The target was a DUF2399 domain-containing protein from Thermoanaerobacterium.

Target sequence: MYTIFEEYRLIDTLESYFDKKLTSLLDMLYKNDTDIYYSGDFDPEGLQIAQRLFKRYPDRFHFWRYDVEDYIKALSDKTLFESRLKMIDKIDTVQLKPLTDKMRLLRKTGYQELIVDDIIKDVLAII

Starting nanobody, numbered sequentially along the chain: DVQLVESGGGLVQPGGSLRLSCAASESISRMLQMAWYRQGPGEQRELVAVIYISGDTYYADSVKGRFTISRDNAKNMVYLLMSNLRPEDTAVYYCNRPPNYPWGQGTQVTVSS

Predicted structure:
């Protein structure tokens, strides 16, 4: 699961959905100088989405509630076994390194749902 | 693009105080989070404090109770008030929107007797 916030709009999708239609929407927002904010699950798929968006939109894309302290708050009891840990070896974005380093150390996923109240509080402060 | 410029560093004795400033080139009122990081000699850059648009704050355990992050939306400024400084707080301090922007020059804080 991940949440994309673009200036007054939230796009909340299930973890497995990142398709051409969403990409086309984000490309249009980027062309119109819209800031794009991303928060998602703390797992290999969430990290891959974060990296893909950061590389595609380098000056208008921002991580939001997606740092080490957020991961610690969102910790689950779901273990990342070796095959899942190898998936995060594909994350080469230096800005994500503190998060991937901590995840390799703890070997656990985090769920965005566990910090959703923090996310909602931020959104309410904007609108 | 937003430009962030750090200032206010200097040499201070242990137990002393400093206030670091982060000047933004555009309005910070809608920025979801702003942060201070630091990098000591031979160390990796580490997160020090975060301020969220909601008003919530986060502090690293090593600075909790001694440092205060704040923001002034009217002046487009983010501050780090550092109190009861220790030699291990010696570092270059950086302001950023975590973790997305190129790092600035930072501001040097040196705590020494």
């Amino acid at each position: 699961m991940y949440t994309i916030f673009e200036e007054y709009r939230l796009i909340d999708t299930l973890e497995s959905y990142f398709d051409k239609k969403l990409t086309s929407l984000l490309d249009m927002l980027y062309k119109n100088d819209t800031d794009i904010y991303y928060s998602g699950d703390f797992d290999p798929e969430g990290l891959q989405i974060a990296q893909r968006l950061f590389k595609r939109y380098p000056d208008r894309f921002h991580f939001w509630r997606y740092d080490v302290e957020d991961y610690i708050k969102a910790l689950s009891d779901k273990t990342l076994f070796e095959s899942r840990l190898k998936m995060i070896d594909k994350i080469d974005t230096v800005q994500l390194k503190p998060l991937t380093d901590k995840m390799r150390l703890l070997r656990k996923t985090g769920y965005q749902e566990l910090i959703v109240d923090d996310i909602i509080k931020d959104v309410l402060a904007i609108i | 693009d937003v430009q962030l410029v750090e200032s206010g560093g200097g040499l201070v004795q242990p137990g002393g105080s400093l206030r670091l400033s982060c000047a933004a080139s555009e309005s910070i009122s809608r920025m979801l989070q702003m942060a201070w990081y630091r990098q000591g000699p031979g160390e990796q850059r580490e997160l020090v404090a975060v301020i969220y648009i909601s008003g919530d704050t986060y502090y690293a355990d090593s600075v909790k109770g001694r440092f205060t992050i704040s923001r002034d939306n009217a002046k487009n400024m983010v501050y780090l008030l550092m109190s009861n400084l220790r030699p291990e707080d010696t570092a270059v301090y950086y302001c950023n929107r975590p973790p997305n922007y190129p790092w600035g020059q930072g501001t040097q804080v040196t705590v020494s007797s």

Every structure and every effect on binding described here was predicted by computer, not measured.

Trial 1 made Y52F in the binder's CDR2 and gave a predicted gain. Y52 had rested against target R65 and hydrogen-bonded to E69; phenylalanine, lacking the hydroxyl, kept only the R65 contact. Elsewhere, the backbones of binder R30 and P98 formed hydrogen bonds to target Y37 and F63, respectively, although binder R97 came near the target's like-charged R60. A better-seated backbone may have outweighed the lost bond. This design became the running best.

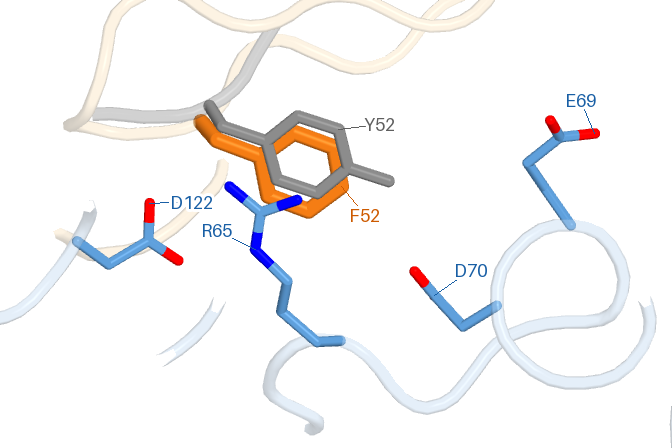
Y52F near target R65, E69, D70 and D122, with the old side chain in gray, the new one in orange and target residues in blue. Dashes in these pictures mark polar contacts in a single prediction; some don't hold up in repeat predictions, and the text doesn't count them.

In trial 2, Q33L/S54H was predicted to bind far more weakly and was dropped. Q33 in CDR1 had hydrogen-bonded to the backbone of target R65, and S54 in CDR2 to target R65 and D122. The variant could not be placed reliably on the target. Leucine has no polar group to replace the amide, and histidine may have been too bulky for the serine's site, so either could have been responsible.

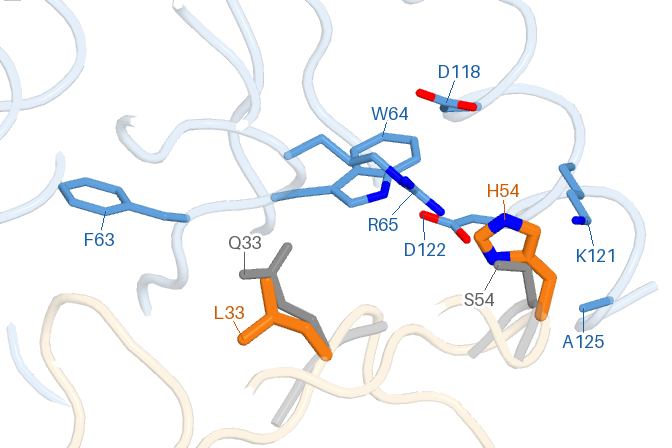
Q33L/S54H laid onto the earlier pose, with target W64, R65, K121 and D122.

Trial 3 tested R97S in CDR3, which was expected to hurt. The arginine had formed a salt bridge with target D35 and hydrogen bonds with Y37 and H62, while also lying against H62. Serine was probably too short to reach these partners, and no dependable binding arrangement emerged. R97 stayed.

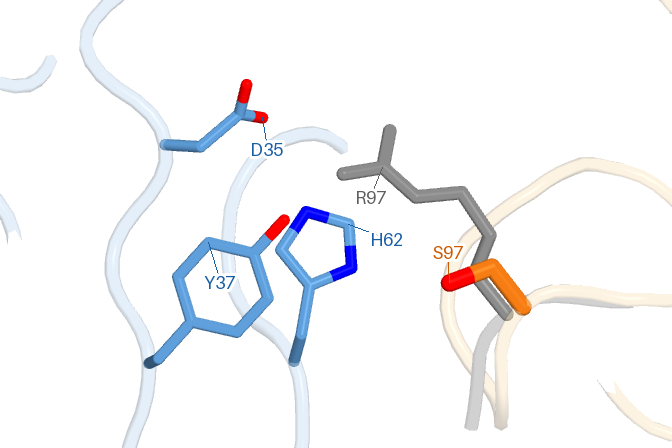
R97S beside target D35, Y37 and H62.

With L32I/I53V, trial 4 was predicted to bind more tightly. In CDR1, I32 kept the leucine's contacts with target Y37, W64 and I126 and exchanged F5 for D122. In CDR2, the smaller V53 still touched target D122, A125 and I126. The salt bridge to target R60 passed from binder E26 to D1, and binder R30 and S54 lost backbone hydrogen bonds. The pair may have fitted this largely hydrophobic patch more closely, though neither mutation could be credited alone. Both joined Y52F in the running best.

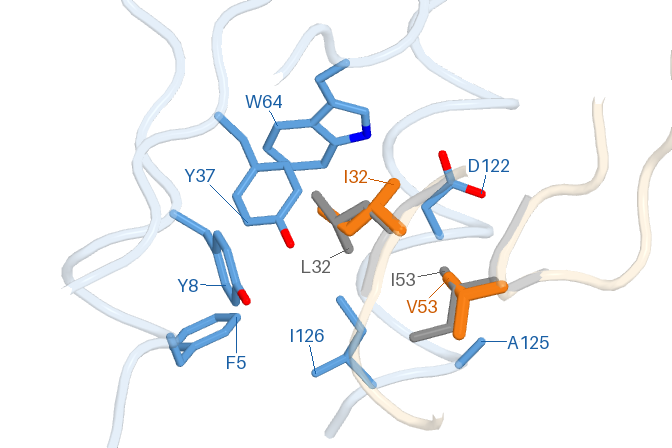
L32I/I53V among target F5, Y37, W64, D122, A125 and I126.

Trial 5, V53L, brought a large predicted loss. Valine had sat against the target helix bearing D122, A125 and I126, whereas the leucine variant had no well-defined position on the target. Leucine is longer and branches farther from the backbone, so it may have crowded the helix. V53 was retained.

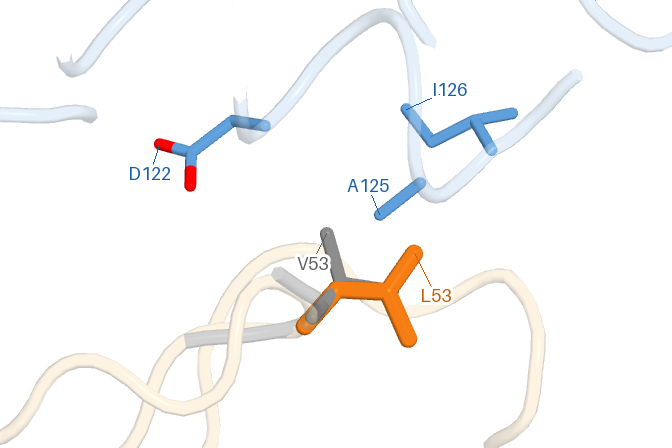
V53L against target D122, A125 and I126.

Trial 6 restored two starting residues with F52Y/V53I, and the result was expected to be a weaker binder. Y52 regained its hydrogen bond to target E69, and I53 touched the same residues as valine had. However, binder I32 lost contact with target D122, binder R97 its salt bridge to target D35, and binder P98 its backbone bond to target F63. As in trial 1, the E69 bond came without the F63 bond, suggesting a trade between them. The running best was unchanged.

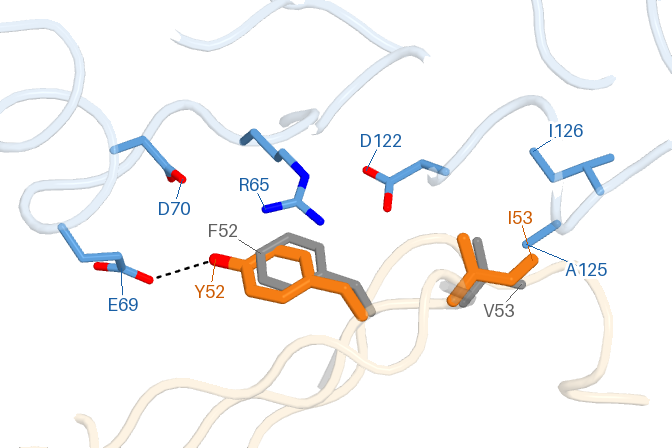
F52Y/V53I with target R65, E69, D122, A125 and I126.

D56E/P99L, in trial 7, was expected to hurt greatly and was set aside. D56 in CDR2 had formed salt bridges with target R65 and K121, while P99 in CDR3 had nestled among target F54, F61, H62, F63 and Q95. The new complex was too uncertain to interpret. Glutamate kept the charge but may have carried it too far out, or leucine may have crowded the site and reshaped the loop.

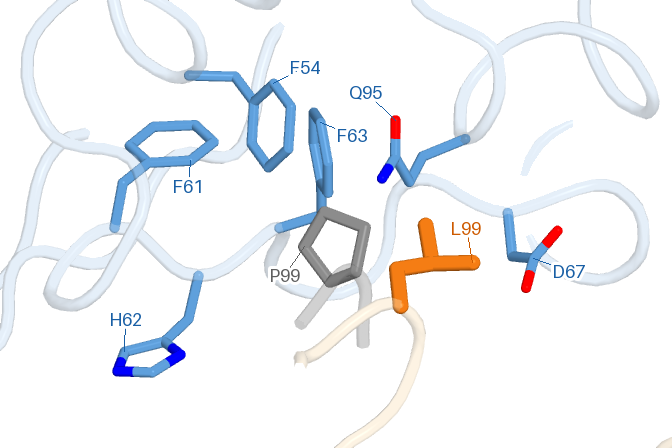
P99L among target F54, F61, H62, F63 and Q95.

Trial 8 introduced I32K/S54I and was predicted to bind much more weakly. No reliable placement was found. Lysine would have brought a charge to where I32 met target Y37, W64 and I126, and isoleucine could not make the serine's hydrogen bonds to target R65 and D122. Either was a plausible cause, and neither was kept.

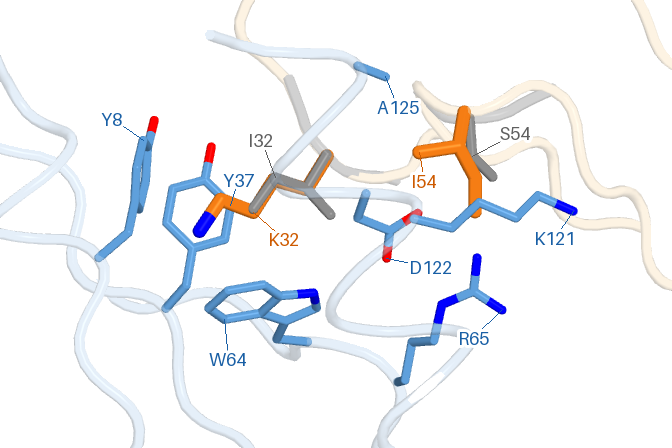
I32K/S54I laid onto the earlier pose, with target Y37, W64, R65, K121 and D122.

For trial 9, Q33Y/Y58Q, the outcome was a large predicted loss. Q33 had bonded to the backbone of target R65, and Y58 in CDR2 had lain against target E69 and D70, hydrogen-bonding to the latter. The variant's position was unresolved. A ring at binder position 33 may not have fitted, and removing the one at 58 may have cost packing. The running best stood.

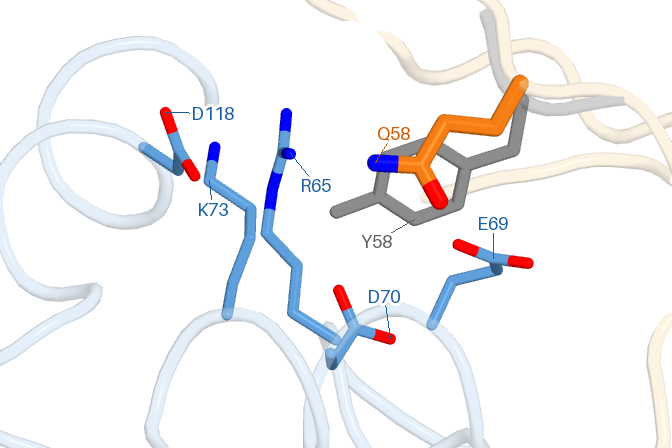
Y58Q laid onto the earlier pose, near target R65, E69, D70 and K73.

Trial 10 combined R30F/R97Y, giving what was expected to be a far weaker binder. R30 in CDR1 had only grazed target Y8, Y37 and I126, whereas R97 had engaged target D35, Y37 and H62. Losing the charge that paired with D35 was a plausible cause, but with two mutations and no trustworthy structure this remained an inference. The pair was discarded.

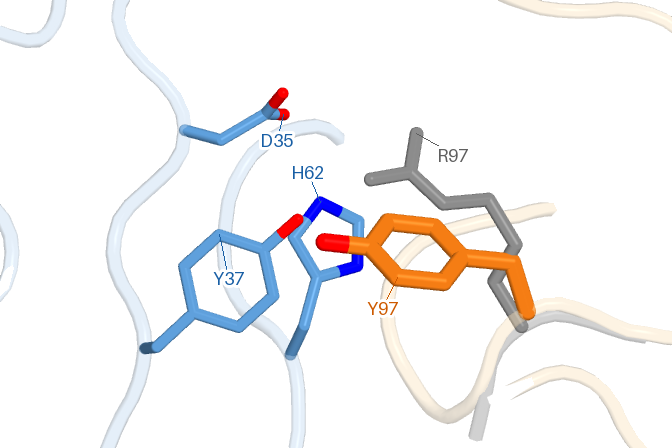
R97Y laid onto the earlier pose, beside target D35, Y37 and H62.

In trial 11, D56N alone was expected to hurt severely. Asparagine is about the size of aspartate but neutral, so it could not keep the salt bridges to target R65 and K121, and the variant found no settled position. The negative charge therefore appeared important, even with target D118 close by. D56 stayed.

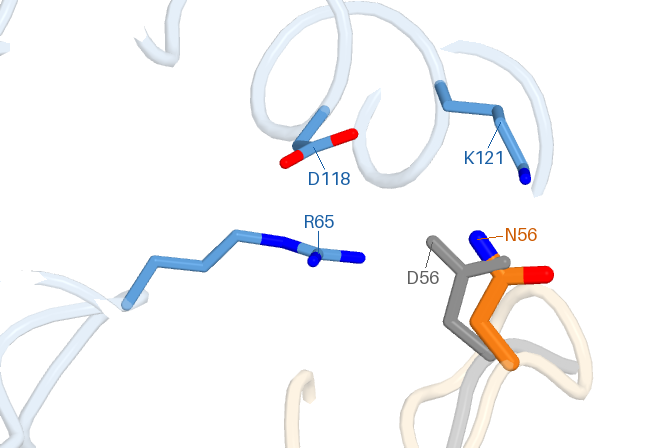
D56N laid onto the earlier pose, with target R65, D118 and K121.

Trial 12 made I32Y, which was predicted to bind far more weakly and was not kept. Isoleucine had fitted among target Y37, W64, D122 and I126. With tyrosine no clear binding mode emerged, perhaps because its large, hydroxyl-tipped ring could not occupy the same space.

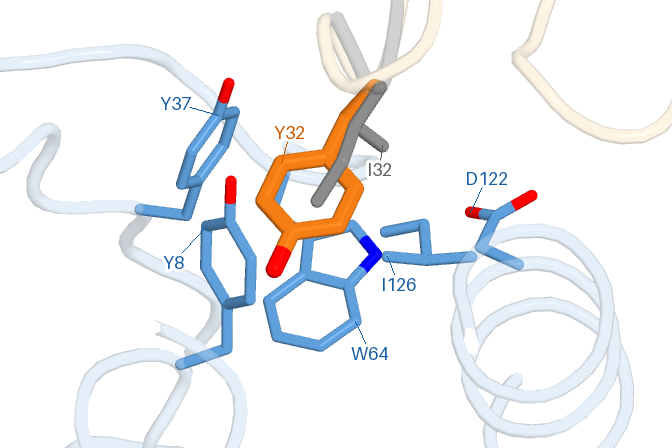
I32Y laid onto the earlier pose, among target Y37, W64, D122 and I126.

Trial 13 paired I32V/R97Y, for a large predicted loss. V32 still touched target Y37 and W64 but no longer reached D122 or I126. Y97 lay against target Y37 and H62 and hydrogen-bonded to Y37, yet lacked the arginine's salt bridge to D35 and bond to H62. Binder N100 gained a bond to the backbone of target F61, while binder P98 lost its bond to target F63 and binder P99 its contact with F61. Reduced packing and the missing charge could each have contributed. Neither mutation was carried forward.

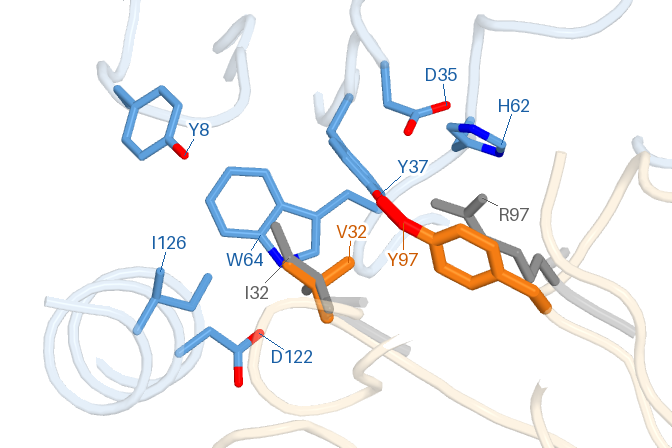
I32V/R97Y with target D35, Y37, H62, W64, D122 and I126.

The I32N variant of trial 14 was expected to be a much weaker binder. It could not be positioned with confidence. Asparagine is close to isoleucine in size, so its polarity was the likelier problem next to target Y37, W64 and I126. I32 remained in the running best.

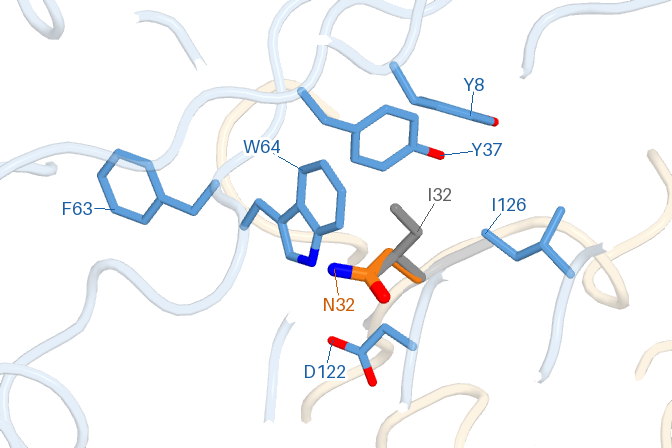
I32N laid onto the earlier pose, among target Y37, W64, D122 and I126.

Trial 15 changed neighboring CDR3 residues with R97A/P98I and was expected to hurt substantially. A97 made no lasting contact where arginine had held target D35, Y37 and H62. I98 only brushed target H62 and F63, without the proline's packing and backbone bond to F63, and binder P99 lost contact with target F61. Both the arginine's reach and the proline's rigidity may have been holding the loop against the target strand, and both residues were retained.

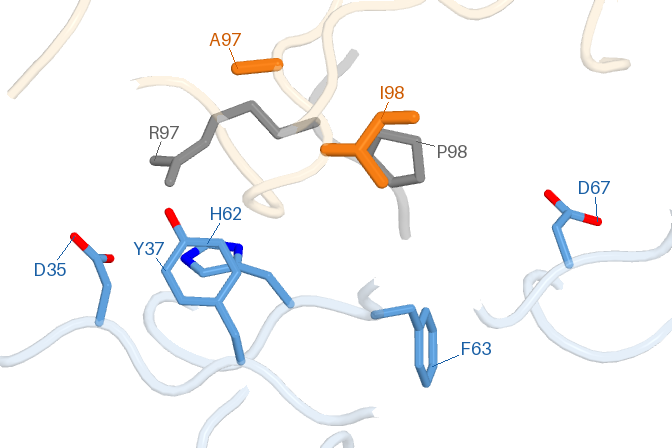
R97A/P98I near target D35, Y37, H62 and F63.

In trial 16, R30W/P99G produced a large predicted gain. Where R30 had made only glancing contact, W30 leaned on target I126 and its backbone hydrogen-bonded to target Y37. G99 gave up most of the proline's packing, but its neighbor N100 gained hydrogen bonds to the backbone of target F54 and Y57. Binder Q33 also picked up target W64, while binder S54 stopped packing against target D122. Tryptophan may have extended the hydrophobic contact, and glycine may have freed CDR3 to seat N100, but neither was tested alone. Both entered the running best.

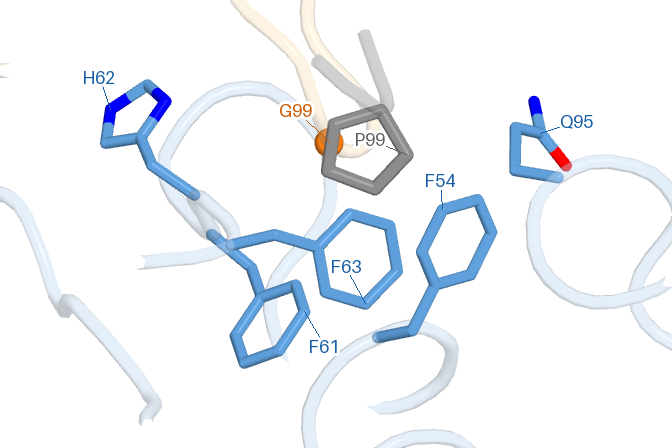
P99G among target F54, F61, H62, F63 and Q95.

The best design overall carried R30W/L32I/Y52F/I53V/P99G. It was predicted to bind far more tightly than the starting nanobody, with a confidently modelled interface.

Final sequence: DVQLVESGGGLVQPGGSLRLSCAASESISWMIQMAWYRQGPGEQRELVAVIFVSGDTYYADSVKGRFTISRDNAKNMVYLLMSNLRPEDTAVYYCNRPGNYPWGQGTQVTVSS

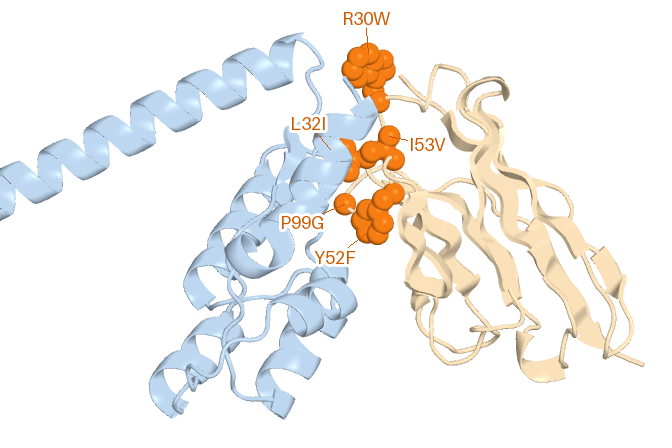
The whole final complex, with the target in pale blue, the binder in pale orange and the side chains that differ from the start as orange spheres.

Taken together, the predictions favored closely fitted hydrophobic side chains against target Y37, W64, A125 and I126: isoleucine at binder position 32, valine at 53 and tryptophan at 30. Around target R65, K121 and D122, they favored a negatively charged aspartate at binder position 56, with S54 and Q33 supplying hydrogen bonds and F52 and Y58 supplying rings against target R65 and E69. In CDR3, they favored R97 reaching target D35, Y37 and H62, P98 pairing with the backbone of target F63, and a flexible G99 beside N100, which bonded along the target backbone between F54 and F61. Support for binder positions 30, 33, 54, 58, 98 and 99 came only from paired mutations and was less certain. The predictions most clearly disfavored a polar or bulky residue at 32, leucine at 53, loss of the charge at 56 and replacement of the arginine at 97, and they preferred phenylalanine to tyrosine at 52 despite the tyrosine's hydrogen bond.